# Side-chain choices in a minibinder for TusD

The target is TusD from Ferrimonas, a subunit of a sulfurtransferase complex. The site combines a helical face, bearing both nonpolar and charged side chains, with the edge of a strand near the C-terminus.

Target sequence: MSSFVVVVNGEAYGSQSALSAVKFCETLIEMGHQLEQVFFYQNGVLNASRLQLPAADETNLLKRWQRLHTSHGTPLVSCVSAGLRRGIIDAEAAEDAELDSANLASGFILGGLGELVTTMQNADRVVQF

Starting minibinder, 63 residues: DNVIVRRGRITVFDAEGTEELLRVIIDEPMSPNAFMRAMVEAAMEIQDAGYKGVTVKAEIDLN

Co-folded model of the target and the binder:
């Protein structure tokens, strides 16, 4: 049994990177390992948008991420600075910018690199996609 | 419902994703779940050799 932090740099549906990442997370939990956090960085923050409308017969990556959180308690942390630059906005940022809506999906929180570094130092393993 | 991985490749790199450290070729049929378990195990093997952080890439051919 090991504890993992998984960092996701790839956006949803732009490559197989995010699909591989969510499958890796699901698999390591099934194998009996601990998933301490998933951190979405750079273009990976786009995985946290609730404004993703895949075709009805495509795997829904957002719902698979959300299921990790709802079923296993996995923290889903989107980089705040990368997110704001890429249009991933929580309610507070939308209000501060006088925008009429926010798009951070349920189950995700915004977080900074300092918190990621602390979590990585405490984890046994770090895997990036 | 009878999807299989006909051929796959798992590549494990250093944390920055620049140096290839391990490549596993799967050229016998296996289930998608078995392939994903092999991916976790490949990452852990390199990490046990002293690379706490790794970058992983997988490529698969189905049916």
């Amino acid at each position: 049994m090991s504890s993992f932090v998984v960092v996701v740099n790839g956006e949803a549906y732009g490559s197989q990177s995010a699909l591989s990442a969510v499958k890796f997370c699901e698999t390591l939990i099934e194998m009996g390992h601990q998933l301490e956090q998933v951190f979405f960085y750079q273009n990976g923050v786009l995985n946290a948008s609730r404004l993703q409308l895949p075709a009805a017969d495509e795997t829904n990556l957002l719902k698979r991420w959300q299921r990790l959180h709802t079923s296993h308690g996995t923290p889903l942390v989107s980089c705040v600075s990368a997110g704001l630059r890429r249009g991933i906005i929580d309610a507070e940022a939308a209000e501060d910018a006088e925008l009429d809506s926010a798009n951070l999906a349920s189950g995700f929180i915004l977080g900074g690199l300092g918190e990621l570094v602390t979590t990585m130092q405490n984890a046994d393993r770090v895997v990036q996609f | 419902d009878n999807v299989i991985v006909r051929r796959g490749r798992i590549t494990v790199f250093d944390a920055e994703g620049t140096e290839e450290l391990l490549r596993v070729i799967i050229d016998e049929p296996m289930s998608p779940n078995a392939f994903m378990r092999a991916m976790v195990e490949a990452a852990m093997e390199i990490q046990d050799a002293g690379y706490k952080g790794v970058t992983v890439k997988a490529e698969i051919d189905l049916n």

All structures and outcomes here are computed, so each verdict reflects a prediction and not a measured affinity.

The binder's helix lies against target Lys23, Phe24, Thr27, Leu28 and Met31 and reaches target Arg125. Its third strand pairs with the target strand at Val126 and Gln128. Every replacement is in the binder. Each variant is built on and compared with the reference, meaning the best design so far.

## The helix and the paired strand

Q: What does p.Glu41Met do, midway along the binder helix?

A: It is predicted to be neutral. Glu41 only grazes target Met31, whereas methionine rests against it. The added nonpolar contact brings no evident gain, and the starting design remains the reference.

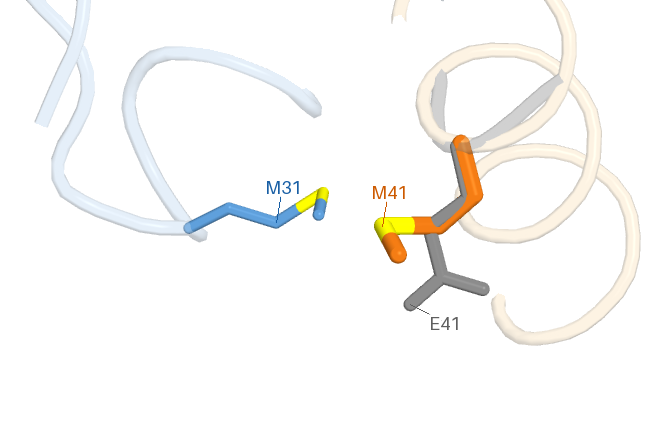
Binder p.Glu41Met beside target Met31, with the old side chain gray, the new one orange and target residues blue. Throughout, dashed lines are the polar contacts of just the one model drawn; only those that persist from model to model count as bonds in the text.

Q: How does p.Val54Ile fare in the binder's third strand?

A: It is predicted to weaken binding and is not kept. Both residues make backbone hydrogen bonds with target Val126 and Gln128 and touch Val127. Elsewhere, binder Val40 loses target Leu28, while binder Met36 gains target Phe24 and the binder Ile60 backbone bonds to target Gln16. These mixed shifts offer no clear explanation.

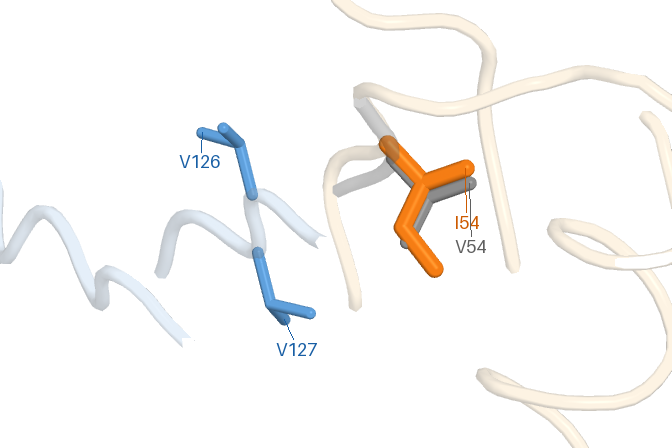
Binder p.Val54Ile with target Val126 and Val127.

Q: What follows from p.Arg37Pro in the helix?

A: The replacement is predicted to be strongly deleterious and is dropped. Arg37 lies against target Met31, but the variant cannot be placed reliably on the target. Proline lacks a backbone amide hydrogen and may disrupt the helix, in addition to removing whatever arginine contributes.

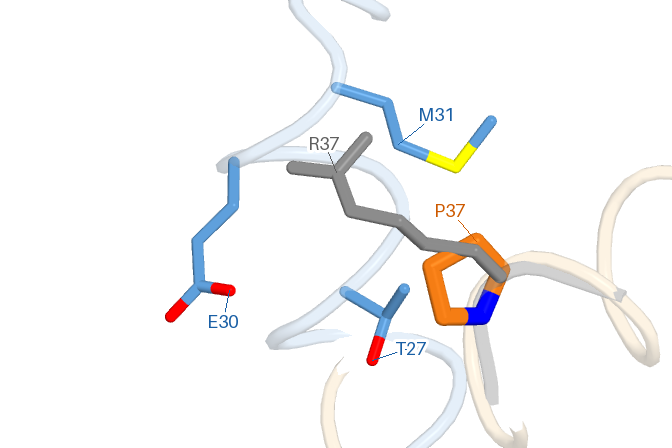
Binder p.Arg37Pro with target Thr27, Glu30 and Met31.

Q: What is the effect of p.Gln47Met, near the end of the helix?

A: It is predicted to destabilize the complex, so glutamine stays. Gln47 leans on target Arg125 and hydrogen-bonds to both that residue and the backbone of target Val126. Methionine touches target Arg125 and Val127 but makes neither bond, suggesting that nonpolar contact is a poor substitute for the amide.

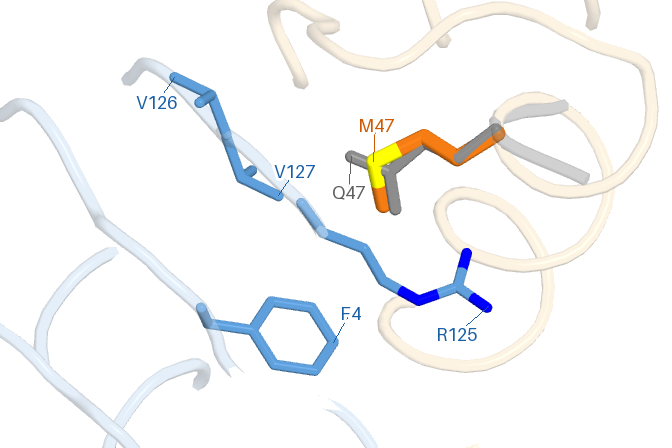
Binder p.Gln47Met among target Phe4, Arg125, Val126 and Val127.

Q: What happens with p.Ile60Tyr, late in the third strand?

A: It is predicted to strengthen binding greatly, and this variant becomes the reference. Ile60 has no persistent contact with the target, while tyrosine hydrogen-bonds to target Lys23. A longer side chain with a polar tip probably lets this strand position reach the target helix.

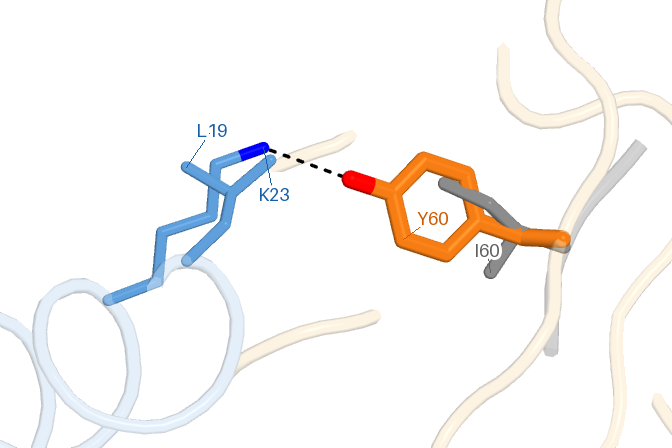
Binder p.Ile60Tyr with target Leu19 and Lys23.

Q: With Tyr60 in place, what does p.Gln47Phe do in the helix?

A: It is predicted to be very harmful and is discarded. The ring contacts target Phe4, Arg125 and Val127 but cannot supply glutamine's hydrogen bonds. Target Arg125 also loses its bond to the binder Met44 backbone and its salt bridge with binder Asp48, and binder Tyr60 no longer bonds to target Lys23. The ring appears to unsettle a whole polar network.

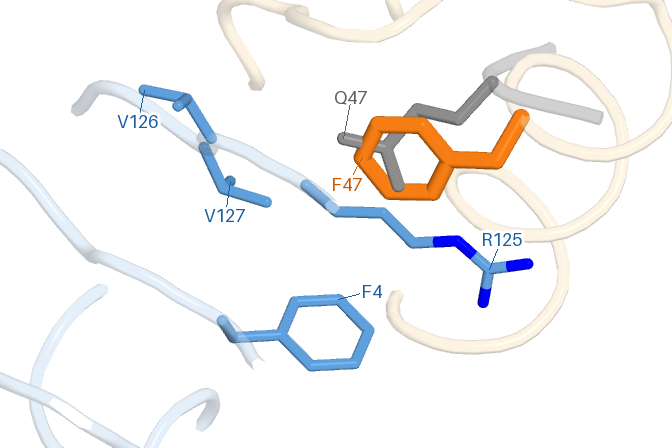
Binder p.Gln47Phe among target Phe4, Arg125, Val126 and Val127.

## Along the binder helix and its following loop

Q: How does the helix respond to p.Arg37Met?

A: The change is predicted to weaken binding sharply, and arginine stays. Methionine touches target Met31 just as arginine does, so the contacts do not explain the loss. Since methionine suits helices well, arginine's charge or polar tip may be what matters.

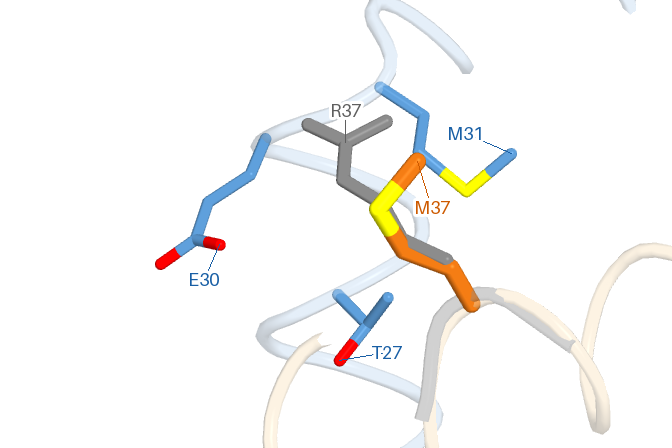
Binder p.Arg37Met with target Thr27, Glu30 and Met31.

Q: What comes of combining p.Arg37Val and p.Val40Arg in the helix with p.Lys52Arg in the loop?

A: Together they are predicted to destabilize the complex severely, and none is kept. In the reference, Arg37 meets target Met31, and Val40 nestles among target Phe24, Thr27, Leu28 and Met31. Binder Lys52 touches target Asp124 and bonds to the target backbone at Met120, Gln121, Ala123 and Val126. The variant has no dependable modelled placement. A large charged residue in Val40's mostly nonpolar niche is a plausible cause, but its effect is not isolated.

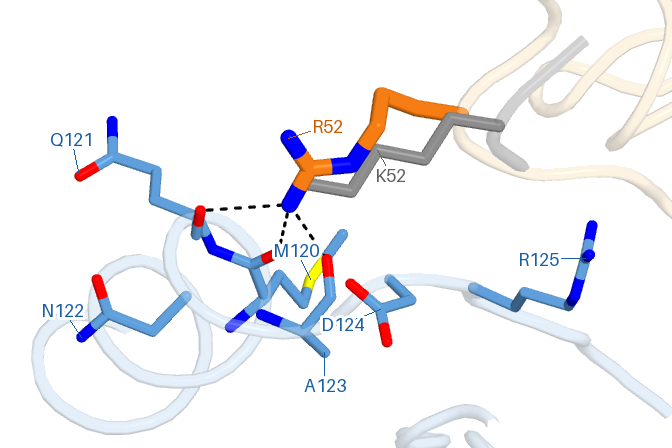
Binder p.Lys52Arg beside target residues Met120 through Arg125.

Q: What does p.Met39Ile do in the middle of the helix?

A: It is predicted to be deleterious, leaving the reference unchanged. Methionine and isoleucine both sit against target Phe24. They differ in shape and flexibility, but the contacts do not reveal why isoleucine fares worse.

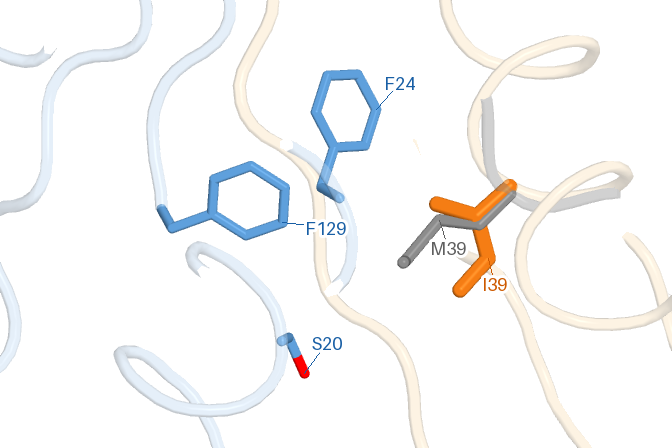
Binder p.Met39Ile with target Ser20, Phe24 and Phe129.

Q: How does p.Pro32Phe fare at the start of the helix?

A: It is predicted to be highly beneficial and joins Tyr60 in the reference. Proline makes no lasting target contact, whereas phenylalanine lies against target Leu19 and Lys23, plausibly covering the leucine and the lysine's hydrocarbon stem. Target Lys23 now hydrogen-bonds to binder Asn33 instead of Tyr60, whose backbone bonds to target Gln16. Binder Met36 also gains contact with target Ser20.

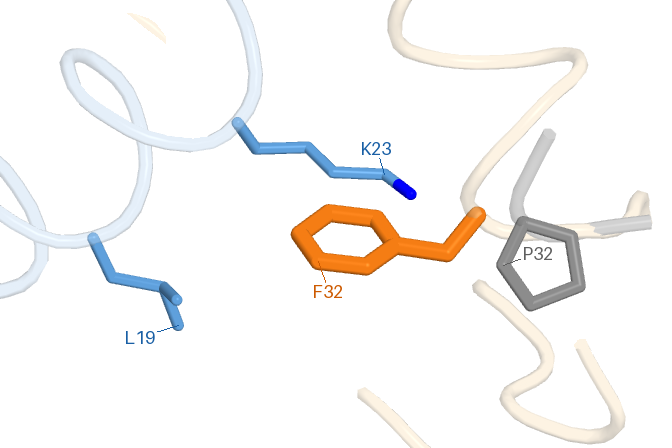
Binder p.Pro32Phe with target Leu19 and Lys23.

Q: What is the joint effect of p.Arg37Met, p.Glu41Leu and p.Gln47Tyr, all in the helix?

A: The set is predicted to be very harmful and is dropped. Met37 preserves contact with target Thr27 and Met31, and Leu41 engages target Met31 more fully than glutamate does. Tyr47 rests on target Asp124 and Arg125 without glutamine's hydrogen bonds. Earlier single replacements make positions 37 and 47 likely contributors, though their shares cannot be separated.

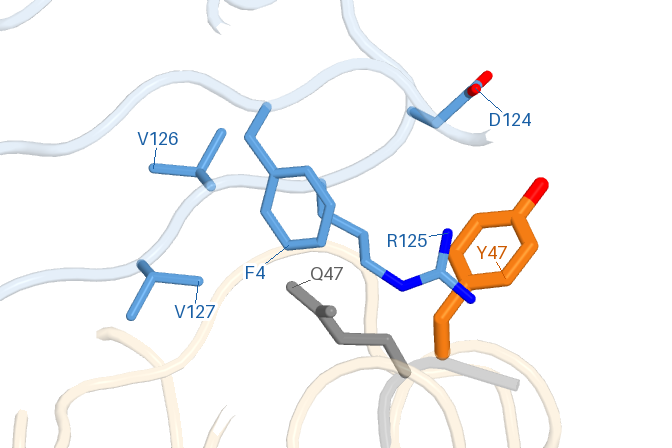
Binder p.Gln47Tyr with target Phe4 and Asp124 through Val127.

Q: What happens with p.Met44Arg, in the later part of the helix?

A: It is predicted to weaken binding greatly, so methionine stays. Arginine retains the contacts with target Phe4, His33 and Arg125, including the backbone hydrogen bond, but brings its positive charge close to that of Arg125. Repulsion is a likely cost. Binder Arg37 also loses target Thr27, and binder Ala43 loses target Phe24.

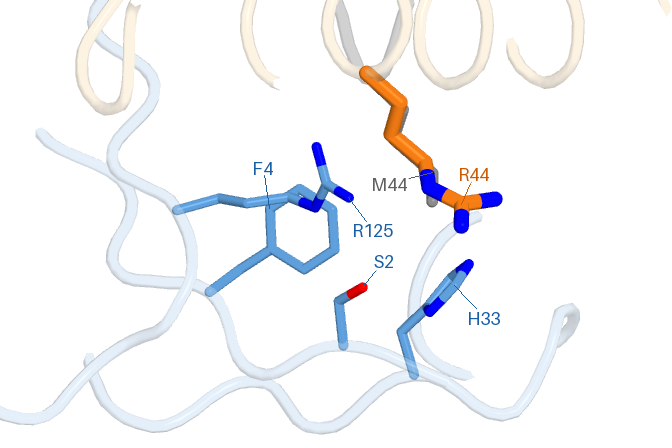
Binder p.Met44Arg among target Ser2, Phe4, His33 and Arg125.

## The strand edge and the helical face

Q: What results from p.Met36Gly in the helix with p.Gly53Thr and p.Val54Ile in the third strand?

A: The combination is predicted to stabilize the complex, and all three enter the reference. Met36 contacts target Ser20, Lys23 and Thr27, while glycine only skims the latter two. Binder Met39 picks up target Ser20 and Lys23 and leaves Phe129.

On the strand, Gly53 scarcely reaches target Val126, but threonine lies against both Val126 and Gln128. Ile54 keeps valine's contacts, and binder Thr55 gains a hydrogen bond to target Gln128. Fuller contact along the strand may explain the gain, but no single replacement can be credited.

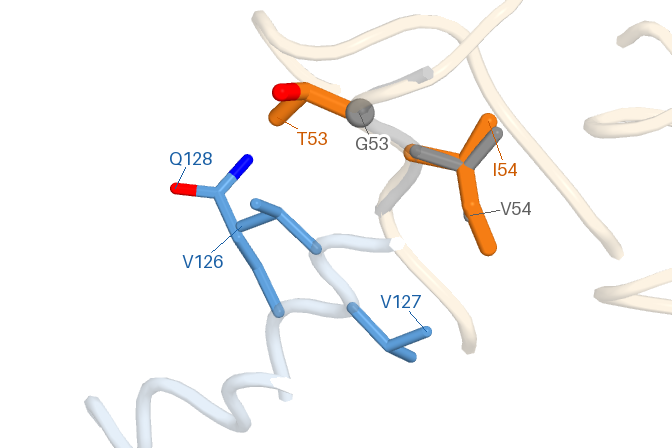
Binder p.Val54Ile and p.Gly53Thr with target Val126, Val127 and Gln128.

Q: What does p.Thr55Tyr do on the same strand?

A: It is predicted to be harmless but brings no advantage, so the reference stands. Tyrosine still touches target Gln128 and adds Phe129, but gives up threonine's hydrogen bond. Target Gln128 also gains a bond with the binder Ile54 backbone and loses contact with binder Thr53. These exchanges may roughly cancel.

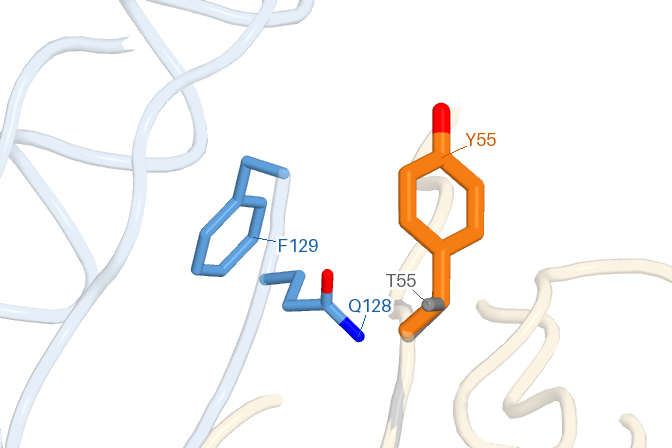
Binder p.Thr55Tyr with target Gln128 and Phe129.

Q: How does p.Met39Val in the helix fare alongside p.Ile54Val and p.Thr55Val in the strand?

A: This variant is predicted to be neutral and is not adopted. Val39 holds target Phe24 but loses Ser20 and Lys23. Val54 preserves the strand pairing, and Val55 touches target Gln128 without threonine's hydrogen bond. As with Tyr55, that bond appears dispensable.

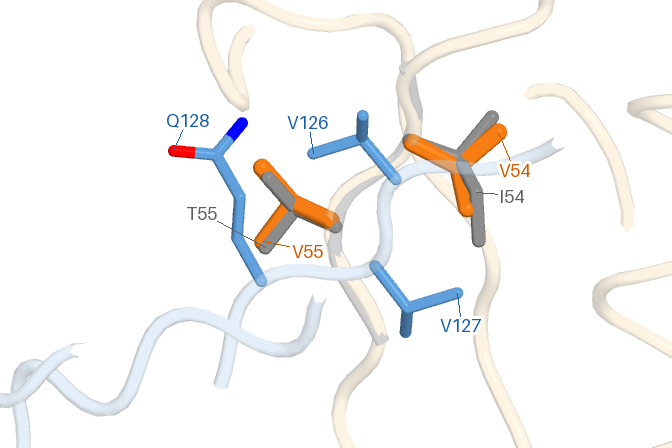
Binder p.Ile54Val and p.Thr55Val with target Val126, Val127 and Gln128.

Q: What follows from p.Gly36Thr and p.Gln47Phe in the helix plus p.Thr55Lys in the strand?

A: They are predicted to be deleterious together and are not kept. Thr36 meets target Lys23 and hydrogen-bonds to Thr27, while Lys55 touches target Gln128 without bonding to it. Phe47 again contacts target Phe4, Arg125 and Val127 at the expense of glutamine's bonds, and the binder Met44 backbone again releases Arg125. Binder Arg37 and Met39 lose target Thr27 and Lys23, respectively. Phe47 is a reasonable suspect, given its earlier result alone.

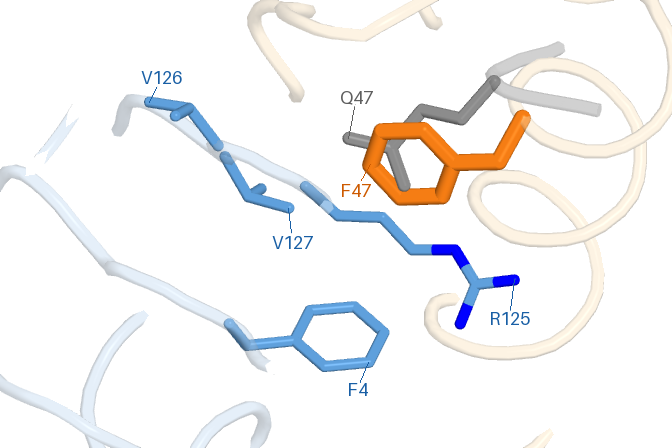
Binder p.Gln47Phe with target Phe4, Arg125, Val126 and Val127.

Q: What do the helix replacements p.Met39Val, p.Glu41Arg and p.Ile46Val do together?

A: They are predicted to leave binding about the same, and the reference holds. Val39 again keeps only target Phe24, and binder Thr53 loses target Gln128. Position 41 merely brushes target Met31 with either charge, and position 46 has no consistent target contact before or after. Their marginal roles may explain the tolerance.

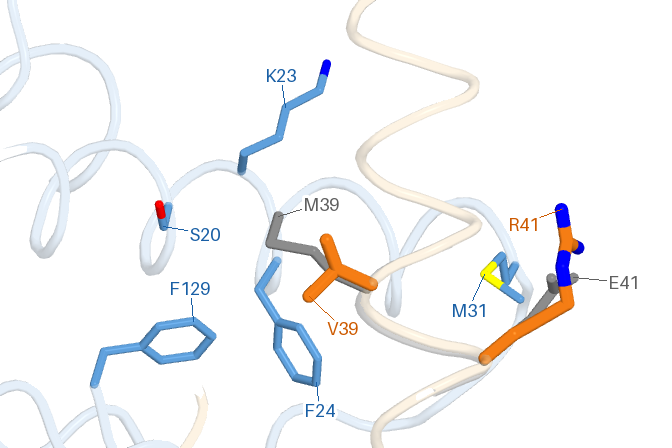
Binder p.Met39Val and p.Glu41Arg with target Ser20, Lys23, Phe24, Met31 and Phe129.

Q: What about p.Ala38His and p.Met39Val in the helix with p.Ile54Val in the strand?

A: The combination is predicted to be neutral and is not carried forward. Neither residue at 38 engages the target steadily. Val39 retains target Phe24 while losing Ser20 and Lys23, Val54 keeps isoleucine's contacts, and binder Thr55 no longer rests against target Gln128. The surviving Phe24 contact and strand pairing may be enough here.

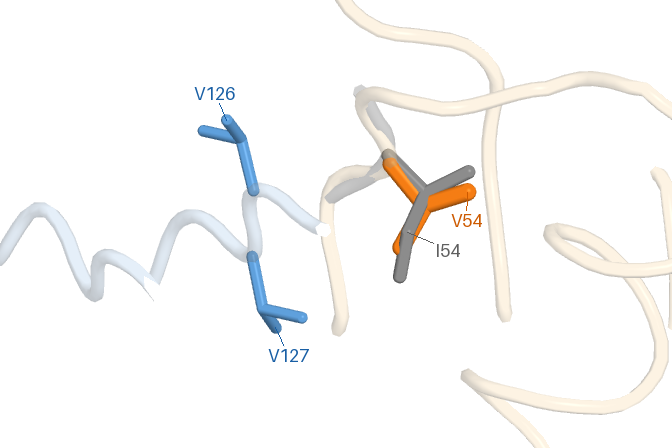
Binder p.Ile54Val with target Val126 and Val127.

Q: What is the effect of p.Gly36Ala in the helix?

A: It is predicted to be harmless, with no clear gain, so glycine stays. Alanine's methyl group settles against target Lys23 and Thr27, which glycine hardly reaches, while binder Met39 loses target Lys23. The two binder positions may be sharing the same surface.

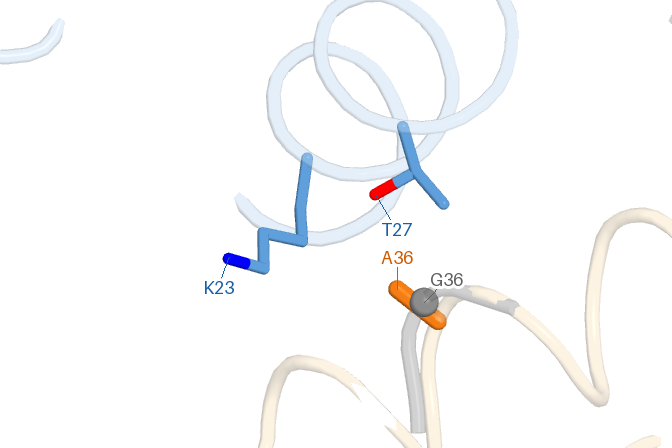
Binder p.Gly36Ala with target Lys23 and Thr27.

## The whole interface

The best design overall carries p.Pro32Phe, p.Met36Gly, p.Gly53Thr, p.Val54Ile and p.Ile60Tyr. It is predicted to bind far more strongly than the starting design, and its interface is modelled with confidence.

Final sequence: DNVIVRRGRITVFDAEGTEELLRVIIDEPMSFNAFGRAMVEAAMEIQDAGYKTITVKAEYDLN

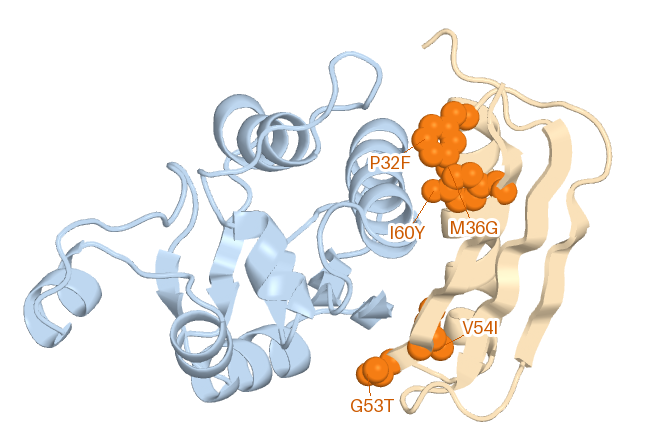
The final complex, with the target pale blue, the binder pale orange and side chains that differ from the start shown as orange spheres.

On the helical face, the predictions favor aromatic side chains at binder positions 32 and 60, each of which brings a large predicted gain as a single replacement. Phe32 covers target Leu19 and Lys23. In the final design, Tyr60 lies against target Gln16 and Leu19, with a hydrogen bond to Ser20 and a backbone bond to Gln16. Binder Arg37 is preferred to methionine or proline, and the small nonpolar Val40 and Ala43 remain against target Phe24.

Around target Arg125, the favored arrangement is an uncharged Met44, a hydrogen-bonding Gln47 and a salt bridge from Asp48. Binder Lys52 grips the target backbone, and positions 54 and 56 pair with the target strand while offering nonpolar side chains to its Val127.

Binder positions 36, 41 and 55 appear more permissive. Positions 39 and 54 call for attention to context: isoleucine alone is predicted to be harmful at either, yet Val39 is tolerated in combinations and Ile54 belongs to the best design. The predictions argue against proline in the middle of the helix, a positive charge at 44, methionine or aromatic rings at 47 and, less certainly, a bulky charged residue at 40.